# An antibody Fv against a sea anemone COX assembly protein

An arginine, long and positively charged, sits near the end of the target's last helical stretch. What should an antibody set against it, and against the acidic and oily patches elsewhere on this COX assembly mitochondrial protein from Actiniaria? All structures and binding effects here are computed and await experimental testing.

Target: MDALDELFKIGKEPKTEKEMILAYIKVQALEVCEDSHNELIKCYQKRWFPDCNKQQRDFWKCYEETSIKLRKRHAVY

Starting Fv: VH: EVQLQQSGAELVKPGASVKLSCTSSGFTSTSRYMQWVKQRPEEGLEWIGRILLKSGDTKYDPKFQGKATITVDTSSNTAYLQLNSLTSEDTALYYCTRLEIKDVNYYSYWGQGTLVTVSA VL: DIQMTQSPASLSASVGETVTITCRASGNIFFLLSWFQQKQGKSPQLLVYSRSLLADGVPSRFSGSGSGTQYSLKINSLQPEDFGTYYCQHFFTSSWTFGGGTKLEIK

In silico complex, binder last:
Amino acid sequence: MDALDELFKIGKEPKTEKEMILAYIKVQALEVCEDSHNELIKCYQKRWFPDCNKQQRDFWKCYEETSIKLRKRHAVY
Amino acid sequence: EVQLQQSGAELVKPGASVKLSCTSSGFTSTSRYMQWVKQRPEEGLEWIGRILLKSGDTKYDPKFQGKATITVDTSSNTAYLQLNSLTSEDTALYYCTRLEIKDVNYYSYWGQGTLVTVSA
Amino acid sequence: DIQMTQSPASLSASVGETVTITCRASGNIFFLLSWFQQKQGKSPQLLVYSRSLLADGVPSRFSGSGSGTQYSLKINSLQPEDFGTYYCQHFFTSSWTFGGGTKLEIK
């Protein structure tokens, strides 16, 4: 599935290049962090009232760090 | 160490079908797509379609709807391209390719290509 | 669907010259354009992605630019290893297309 295609189906299409770059960066960060994201999803699926604090922290750390690096790479802040 | 290994050359008759394979090894990234690209002799590159390696979800260029079928075997990290109702227009070199992002850099990996020759 | 028109189709140049290859899209592709190099008998290799970002290991004599529907690849101070065929590629949601290619030959 093309994640950009799905994003545009449920939200506003980007009108500016900056909006498109930021959307692209979100999609790329999710791809980079797919493993930790999947571990978080698995954790929520396995347990009644799950404690997934580690998986949440791992995913959000990956996603935030990756997003910051990608914004610098594309010169958008 | 990172490789896309494609199946060997094919010589087939018009009207037949062929199934090409592409096996991934050495990847450490979270890349989720495998793409297939056609290159006829003396012509440029044509995108055929892509498959999500985890789910098997596909998307095709309209020119290849009905001609091409892309599938994946996730247990062997192998993607397949099936071409139906072969004609001389299908004589070409077929590549598999993956785009991978590591940190903030993009890496493009291509198989060695599989030559399909359709001859009466 | 987006159509990609690449020009020139062929180009002769000498070592040390500077050349520019152009790709035009039939609609706005924003910055989602890559450039590939293919040497005879070899698989294509990524040179530039996201309009202007160099792939790892690509020399700085390559540069990409553009916006909207028109994009360019510039090669400064051509080297013998730069001769071959160059392709632009756009990818977006449901559209993944290559330009027709530019063959760069030794004059």
């Amino acid at each position: 599935m093309d994640a950009l295609d799905e994003l545009f189906k449920i939200g506003k299409e980007p009108k500016t290049e900056k909006e498109m770059i930021l959307a692209y960066i979100k999609v790329q960060a999710l791809e980079v962090c797919e493993d930790s994201h999947n571990e978080l999803i698995k954790c929520y699926q396995k347990r009644w009232f799950p404690d997934c604090n580690k998986q949440q922290r791992d995913f959000w750390k990956c996603y935030e760090e990756t997003s910051i690096k990608l914004r610098k790479r594309h010169a958008v802040y | 160490e990172v490789q896309l290994q494609q199946s060997g050359a094919e010589l087939v008759k018009p009207g037949a079908s062929v199934k090409l394979s592409c096996t991934s090894s050495g990847f450490t990234s979270t890349s989720r797509y495998m793409q297939w690209v056609k290159q006829r002799p003396e012509e440029g590159l044509e995108w055929i379609g892509r498959i999500l390696l985890k789910s098997g979800d596909t998307k095709y260029d309209p020119k290849f709807q009905g001609k091409a079928t892309i599938t994946v075997d996730t247990s062997s990290n192998t993607a397949y391209l099936q071409l139906n109702s072969l004609t001389s227009e299908d004589t070409a070199l077929y590549y598999c390719t993956r785009l991978e992002i590591k940190d903030v850099n993009y890496y493009s990996y291509w198989g060695q290509g599989t030559l399909v020759t359709v001859s009466a | 669907d987006i159509q990609m028109t690449q020009s020139p189709a062929s180009l002769s140049a000498s070592v040390g010259e500077t050349v520019t290859i152009t790709c035009r899209a039939s609609g706005n592709i924003f910055f989602l354009l890559s450039w590939f190099q293919q040497k005879q008998g070899k698989s294509p290799q990524l040179l530039v992605y996201s309009r202007s970002l160099l792939a790892d290991g690509v020399p700085s004599r390559f540069s990409g630019s553009g916006s909207g529907t028109q994009y360019s690849l510039k090669i400064n101070s051509l080297q013998p290893e730069d001769f071959g065929t160059y392709y632009c590629q756009h990818f977006f949601t449901s559209s993944w297309t290559f330009g027709g290619g530019t063959k760069l030959e030794i004059k």

Numbering runs sequentially along each chain. Binder residues are marked heavy or light, and unmarked residues are the target's. Each variant is built on the reference, the best design so far.

## Heavy Asp57→Ser, light Leu33→Val, light Phe91→Gln

Light Phe91 grazes Tyr24, while the other two make no lasting contact. Should these mutations go into affinity maturation? They are optional: predicted binding hardly moves, and the reference stays. Heavy Ser57 just reaches Met1 and light Gln91 leaves Tyr24, so probably little is at stake.

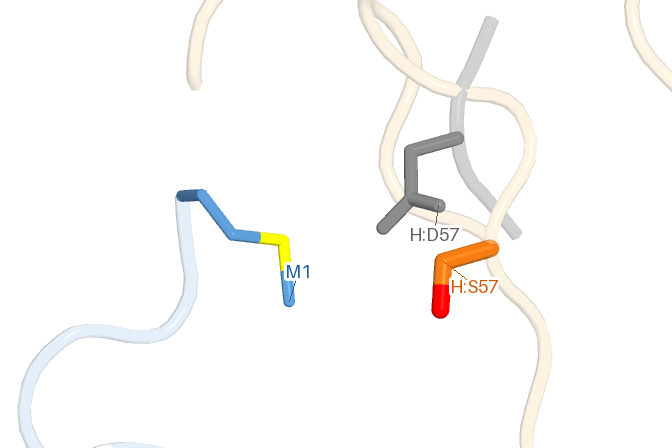
Heavy Asp57→Ser beside Met1, with the old side chain gray, the new one orange and target residues blue. Each close-up shows one of several predicted models, with close polar atoms joined by dashes; a bond that most other predictions lack is treated as absent in the text.

## Light Phe30→His, Phe31→Ala, Leu53→Phe

Light Phe30 rests on Met20, light Phe31 covers Glu17, Met20, Ile21 and Tyr24, and light Leu53 lies against Arg73 and His74. Would this be a step backward? Yes, predicted binding worsens. No reliable pose emerges, but stripping aromatic cover from an oily patch is a plausible cause.

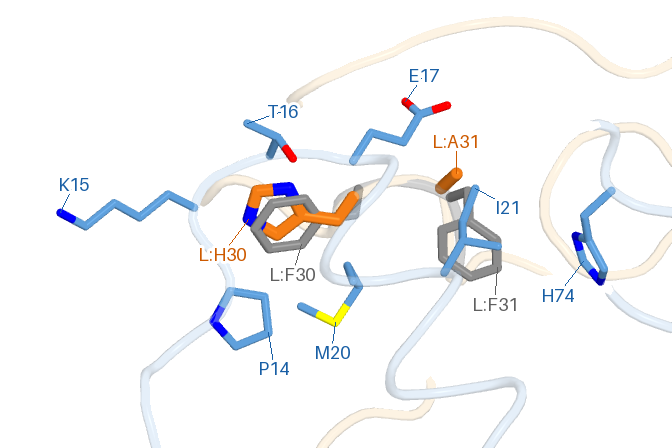
Light Phe30→His and Phe31→Ala near Glu17, Met20 and Ile21.

## Heavy Lys54→Leu, heavy Val104→Leu, light Phe92→Met

Heavy Lys54 forms a salt bridge with Glu34, heavy Val104 nestles against Lys69, Leu70 and Arg73, and light Phe92 meets Phe8. Is this a gain-of-binding variant? No, it is predicted to lose binding. Its placement is uncertain; the lost charge, extra bulk or missing ring could each contribute.

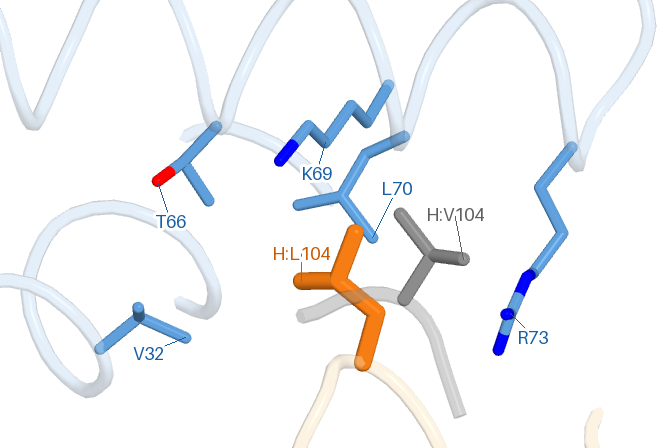
Heavy Val104→Leu near Lys69, Leu70 and Arg73.

## Heavy Leu52→Asn, light Leu53→Ile, light Thr93→Ser

Heavy Leu52 brushes Met1, light Leu53 contacts Arg73 and His74, and light Thr93 touches Leu4 and Asp5. Is this a downgrade? No, the prediction is a lateral move, so the reference stands. Light Ile53 keeps Arg73, and light Phe31 picks up His74. That may offset the fading contacts at heavy 52 and light 93, and light Leu54's lost backbone hydrogen bond to Arg73.

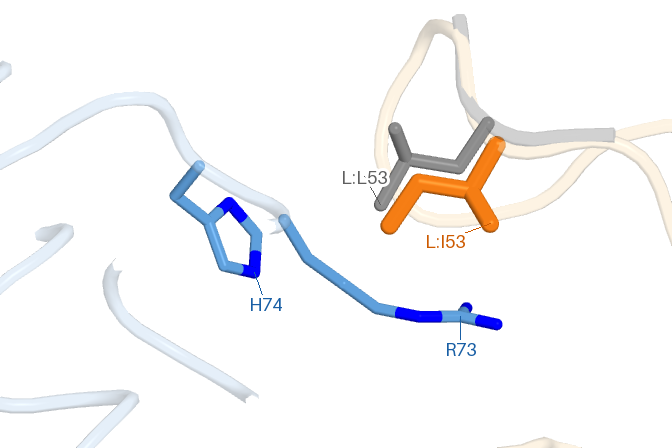
Light Leu53→Ile beside Arg73 and His74.

## Heavy Ile101→Gln, heavy Asp103→Ser, light Thr93→Ser

In CDR-H3, heavy Ile101 leans on Gln28 and Val32, and heavy Asp103 pairs with Lys69. Light Thr93 touches Leu4 and Asp5. Do these belong in the maturation round? Yes, they are predicted to boost binding, and this becomes the reference.

Heavy Gln101 keeps both contacts and adds a hydrogen bond to Gln28, while both serines touch only lightly. An amide that both packs and bonds may explain the gain, despite the lost salt bridge, though no variant isolates it.

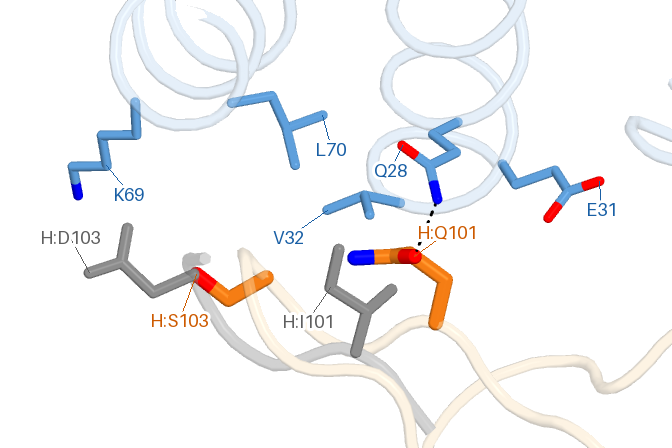
Heavy Ile101→Gln and Asp103→Ser near Gln28, Val32 and Lys69.

## Heavy Lys54→Thr, heavy Val104→Lys, light Phe92→Met

Heavy Lys54 pairs with Glu34, heavy Val104 contacts Lys69, Leu70 and, through a backbone bond, Arg73, and light Phe92 now spans Phe8, Gly11 and Met20. Does this set the binder back? Yes, predicted binding worsens sharply. The pose is unresolved, but a lysine beside Lys69 and Arg73 could bring both crowding and repulsion.

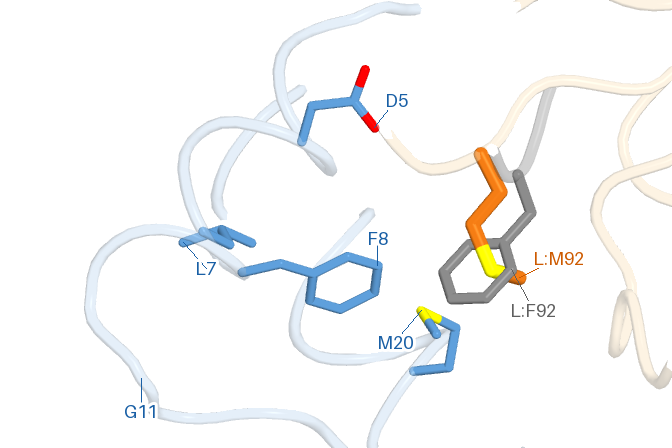
Light Phe92→Met near Phe8, Gly11 and Met20.

## Heavy Asn105→Arg, light Arg51→His, light Ser94→Asn

Light Arg51 makes a salt bridge with Glu17, while heavy Asn105 skims Arg73 and light Ser94 skims Phe8. Does this variant gain binding? No, the predicted loss is large, with no dependable pose. A shorter, mostly neutral histidine probably cannot keep the bridge, and heavy Arg105 may repel Arg73.

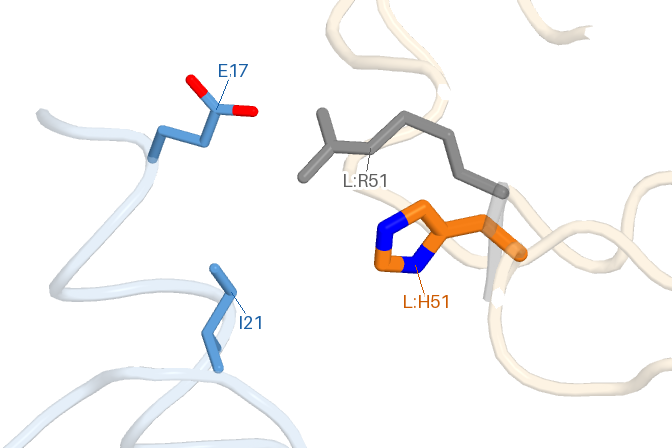
Light Arg51→His near Glu17 and Ile21.

## Heavy Leu52→Glu, light Tyr49→Arg, light Phe92→Trp

Heavy Leu52 rests on Asp2, light Tyr49 in the framework hydrogen-bonds to Arg73, and light Phe92 covers Phe8, Gly11 and Met20. Should we count this a downgrade? Yes, by prediction it is one.

Yet new hydrogen bonds appear, including heavy Glu52 to the Met1 backbone and light Trp92 to Asp5. Light Arg49, however, abandons Arg73. Placing like charges near Arg73 and Asp2 may cost more than those bonds return.

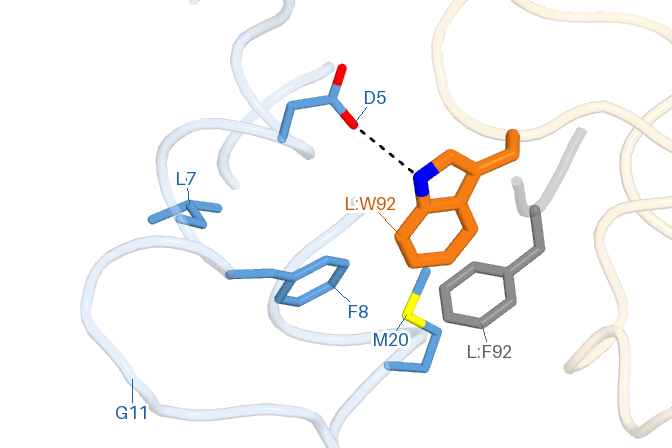
Light Phe92→Trp near Asp5, Phe8 and Met20.

## Heavy Arg32→Trp, heavy Val104→Glu, light Ser94→Phe

Heavy Arg32 bridges Asp2 and Glu34 and lies along Glu31. Heavy Val104 sits by Lys69, Leu70 and Arg73, and light Ser94 grazes Phe8. Are these worth maturing? No, they are predicted to undermine binding badly. Without a trustworthy pose we can only infer why, but tryptophan cannot replace arginine's charge in an acidic cluster.

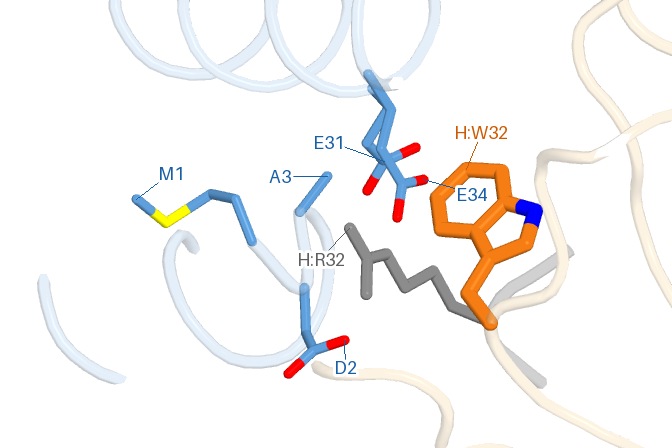
Heavy Arg32→Trp, overlaid on the reference pose, near Asp2, Glu31 and Glu34.

## Heavy Leu52→Ile, light Leu32→Ile, light Leu53→Gly

These leucines contact, respectively, Asp2, then Leu7 and Tyr24, then Arg73 and His74. Is replacing them a step backward? Yes, a long one in predicted binding, and the complex cannot be placed with confidence. Glycine removes a packing side chain altogether, and isoleucine's earlier branching may fit poorly at the other two positions.

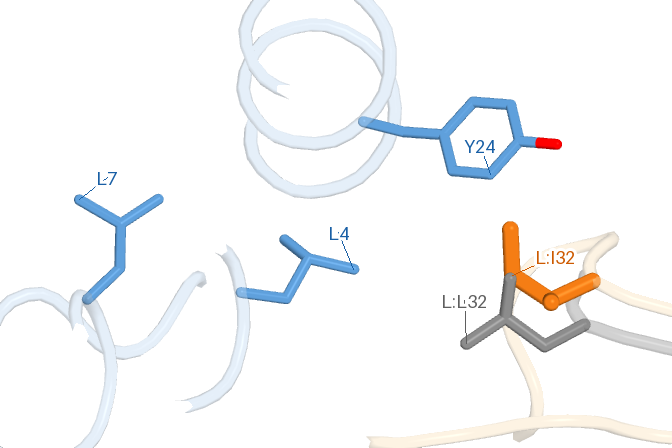
Light Leu32→Ile near Leu4, Leu7 and Tyr24.

## Heavy Arg32→Ser, light Tyr49→His, light Leu53→Lys

Heavy Arg32 holds Asp2 and Glu34, while light Tyr49 and Leu53 both engage Arg73. Is binding gained here? No, it is predicted to fall steeply, and no clear pose forms. Serine gives up the charge pairing, and lysine again brings positive charge toward Arg73, so both sites may suffer.

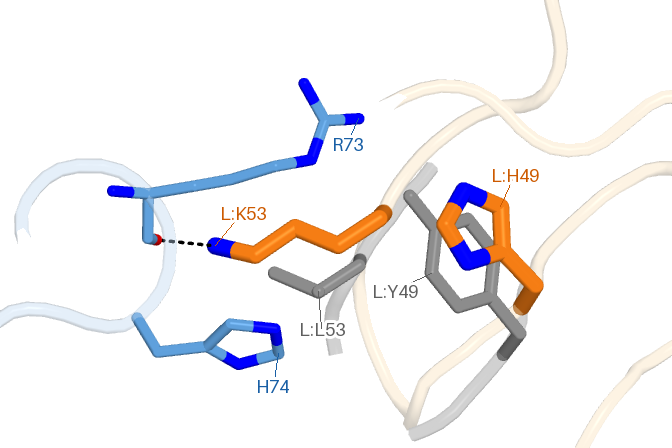
Light Leu53→Lys and Tyr49→His beside Arg73 and His74.

## Heavy Ser31→Arg, heavy Val104→Ala, light Tyr49→Glu

Heavy Ser31 has no stable partner, heavy Val104 contacts Lys69, Leu70 and Arg73, and light Tyr49 hydrogen-bonds to Arg73. Is this a downgrade from the reference? No, it is a predicted upgrade and becomes the new reference.

Heavy Arg31 forms a salt bridge with Glu34 and a hydrogen bond to Asn38. Light Glu49 pairs with Arg73, and heavy Ala104 keeps the backbone bond there. The pose shifts, so heavy Ser103 bonds to Lys69, while light Leu32 leaves Tyr24 and light Phe92 leaves Met20. Matching charges at both sites probably helps, though the credit cannot be divided.

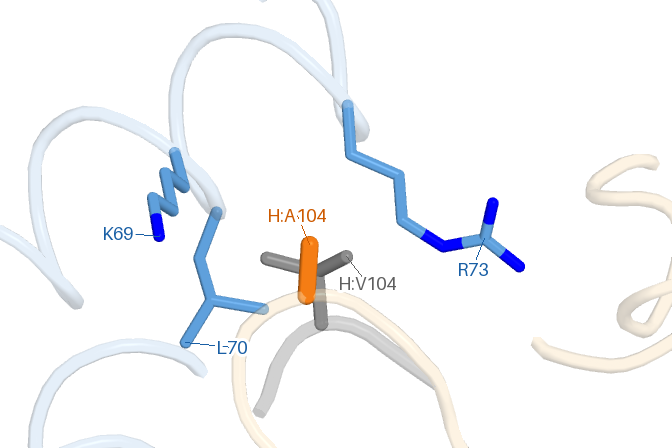
Heavy Val104→Ala near Lys69, Leu70 and Arg73.

## Heavy Tyr33→Arg, heavy Ser103→Asn, light Phe31→His

Heavy Tyr33 lies against Asp2, heavy Ser103 bonds to Lys69, and light Phe31 covers Met20, Ile21 and Tyr24. Should these enter maturation? No, predicted binding suffers greatly, and the pose is indeterminate. As with alanine earlier, histidine at light 31 may serve the oily patch poorly.

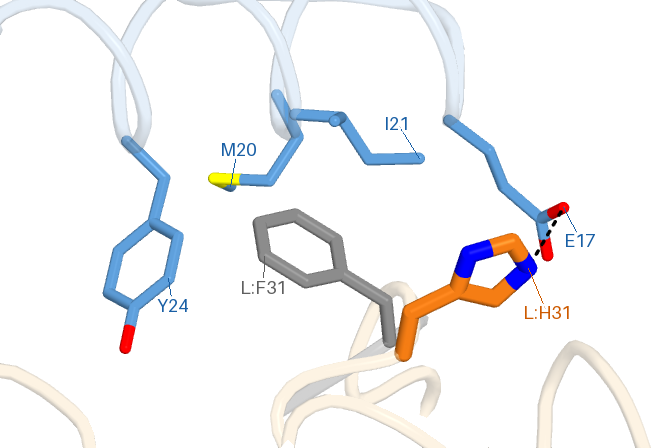
Light Phe31→His near Met20, Ile21 and Tyr24.

## Heavy Ser29→His, heavy Leu99→Tyr, light Phe91→Ile

Heavy Ser29 hydrogen-bonds to Glu34, heavy Leu99 scarcely reaches Glu31, and light Phe91 touches Leu4. Would this move the binder backward? No, it is a predicted step forward and takes over as the reference.

Heavy His29 lies against Glu34 and bonds to Asp35, heavy Tyr99 both contacts and bonds to Glu31, and light Ile91 settles on Tyr24. Heavy Arg31 also engages His37. Polar rings likely suit this acidic helix because they offer surface along with a hydrogen-bond donor.

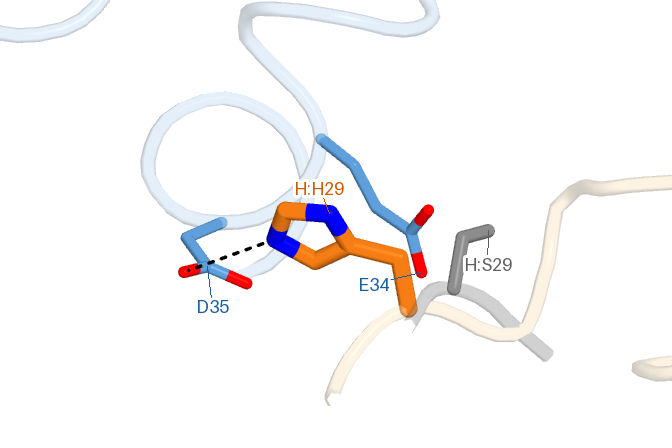
Heavy Ser29→His beside Glu34 and Asp35.

## Heavy Arg31→His, light Ser50→Leu, light Ser93→Trp

Heavy Arg31 engages Glu34, His37 and Asn38. Light Ser50 brushes Tyr24 and His74, and light Ser93 brushes Phe8. Do we gain binding? No, a large loss is predicted, with no credible pose. Histidine lacks arginine's reach, and the bulkier replacements for serine may crowd the interface.

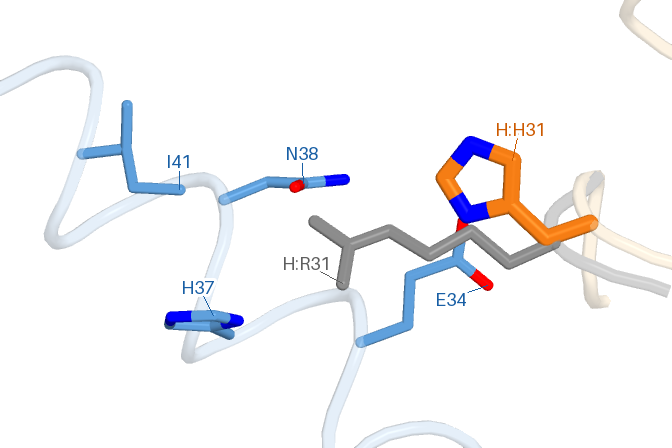
Heavy Arg31→His near Glu34, His37 and Asn38.

## What the target wants

The best design carries heavy His29, Arg31, Tyr99, Gln101, Ser103 and Ala104, with light Glu49, Ile91 and Ser93. It is predicted to bind far better than the start, with moderate confidence in its interface.

Final Fv: VH: EVQLQQSGAELVKPGASVKLSCTSSGFTHTRRYMQWVKQRPEEGLEWIGRILLKSGDTKYDPKFQGKATITVDTSSNTAYLQLNSLTSEDTALYYCTRYEQKSANYYSYWGQGTLVTVSA VL: DIQMTQSPASLSASVGETVTITCRASGNIFFLLSWFQQKQGKSPQLLVESRSLLADGVPSRFSGSGSGTQYSLKINSLQPEDFGTYYCQHIFSSSWTFGGGTKLEIK

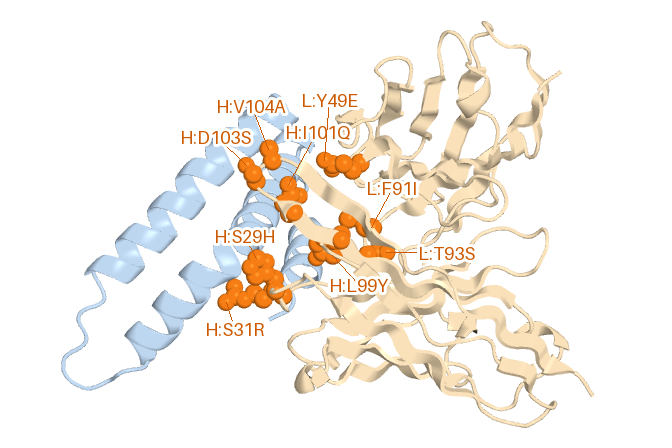
The final complex, target pale blue and binder pale orange, with side chains changed from the start as orange spheres.

Since mutations always came in groups, each position's preference is an inference. Along the helix from Gln28 to Asn38, the predictions favor positive charge and hydrogen-bond donors: arginines at heavy 31 and 32, polar rings at heavy 29 and 99, and glutamine at heavy 101. Around Arg73, they favor an acid at light 49, leucine or isoleucine at light 53, and small residues at heavy 103 and 104. The oily surface of Phe8, Met20, Ile21 and Tyr24 suits phenylalanines at light 30, 31 and 92, with light Arg51 pairing with Glu17 at its edge.

They disfavor positive charge near Arg73, anything larger than valine at heavy 104, removing the interface arginines, and trading those phenylalanines for small or polar side chains.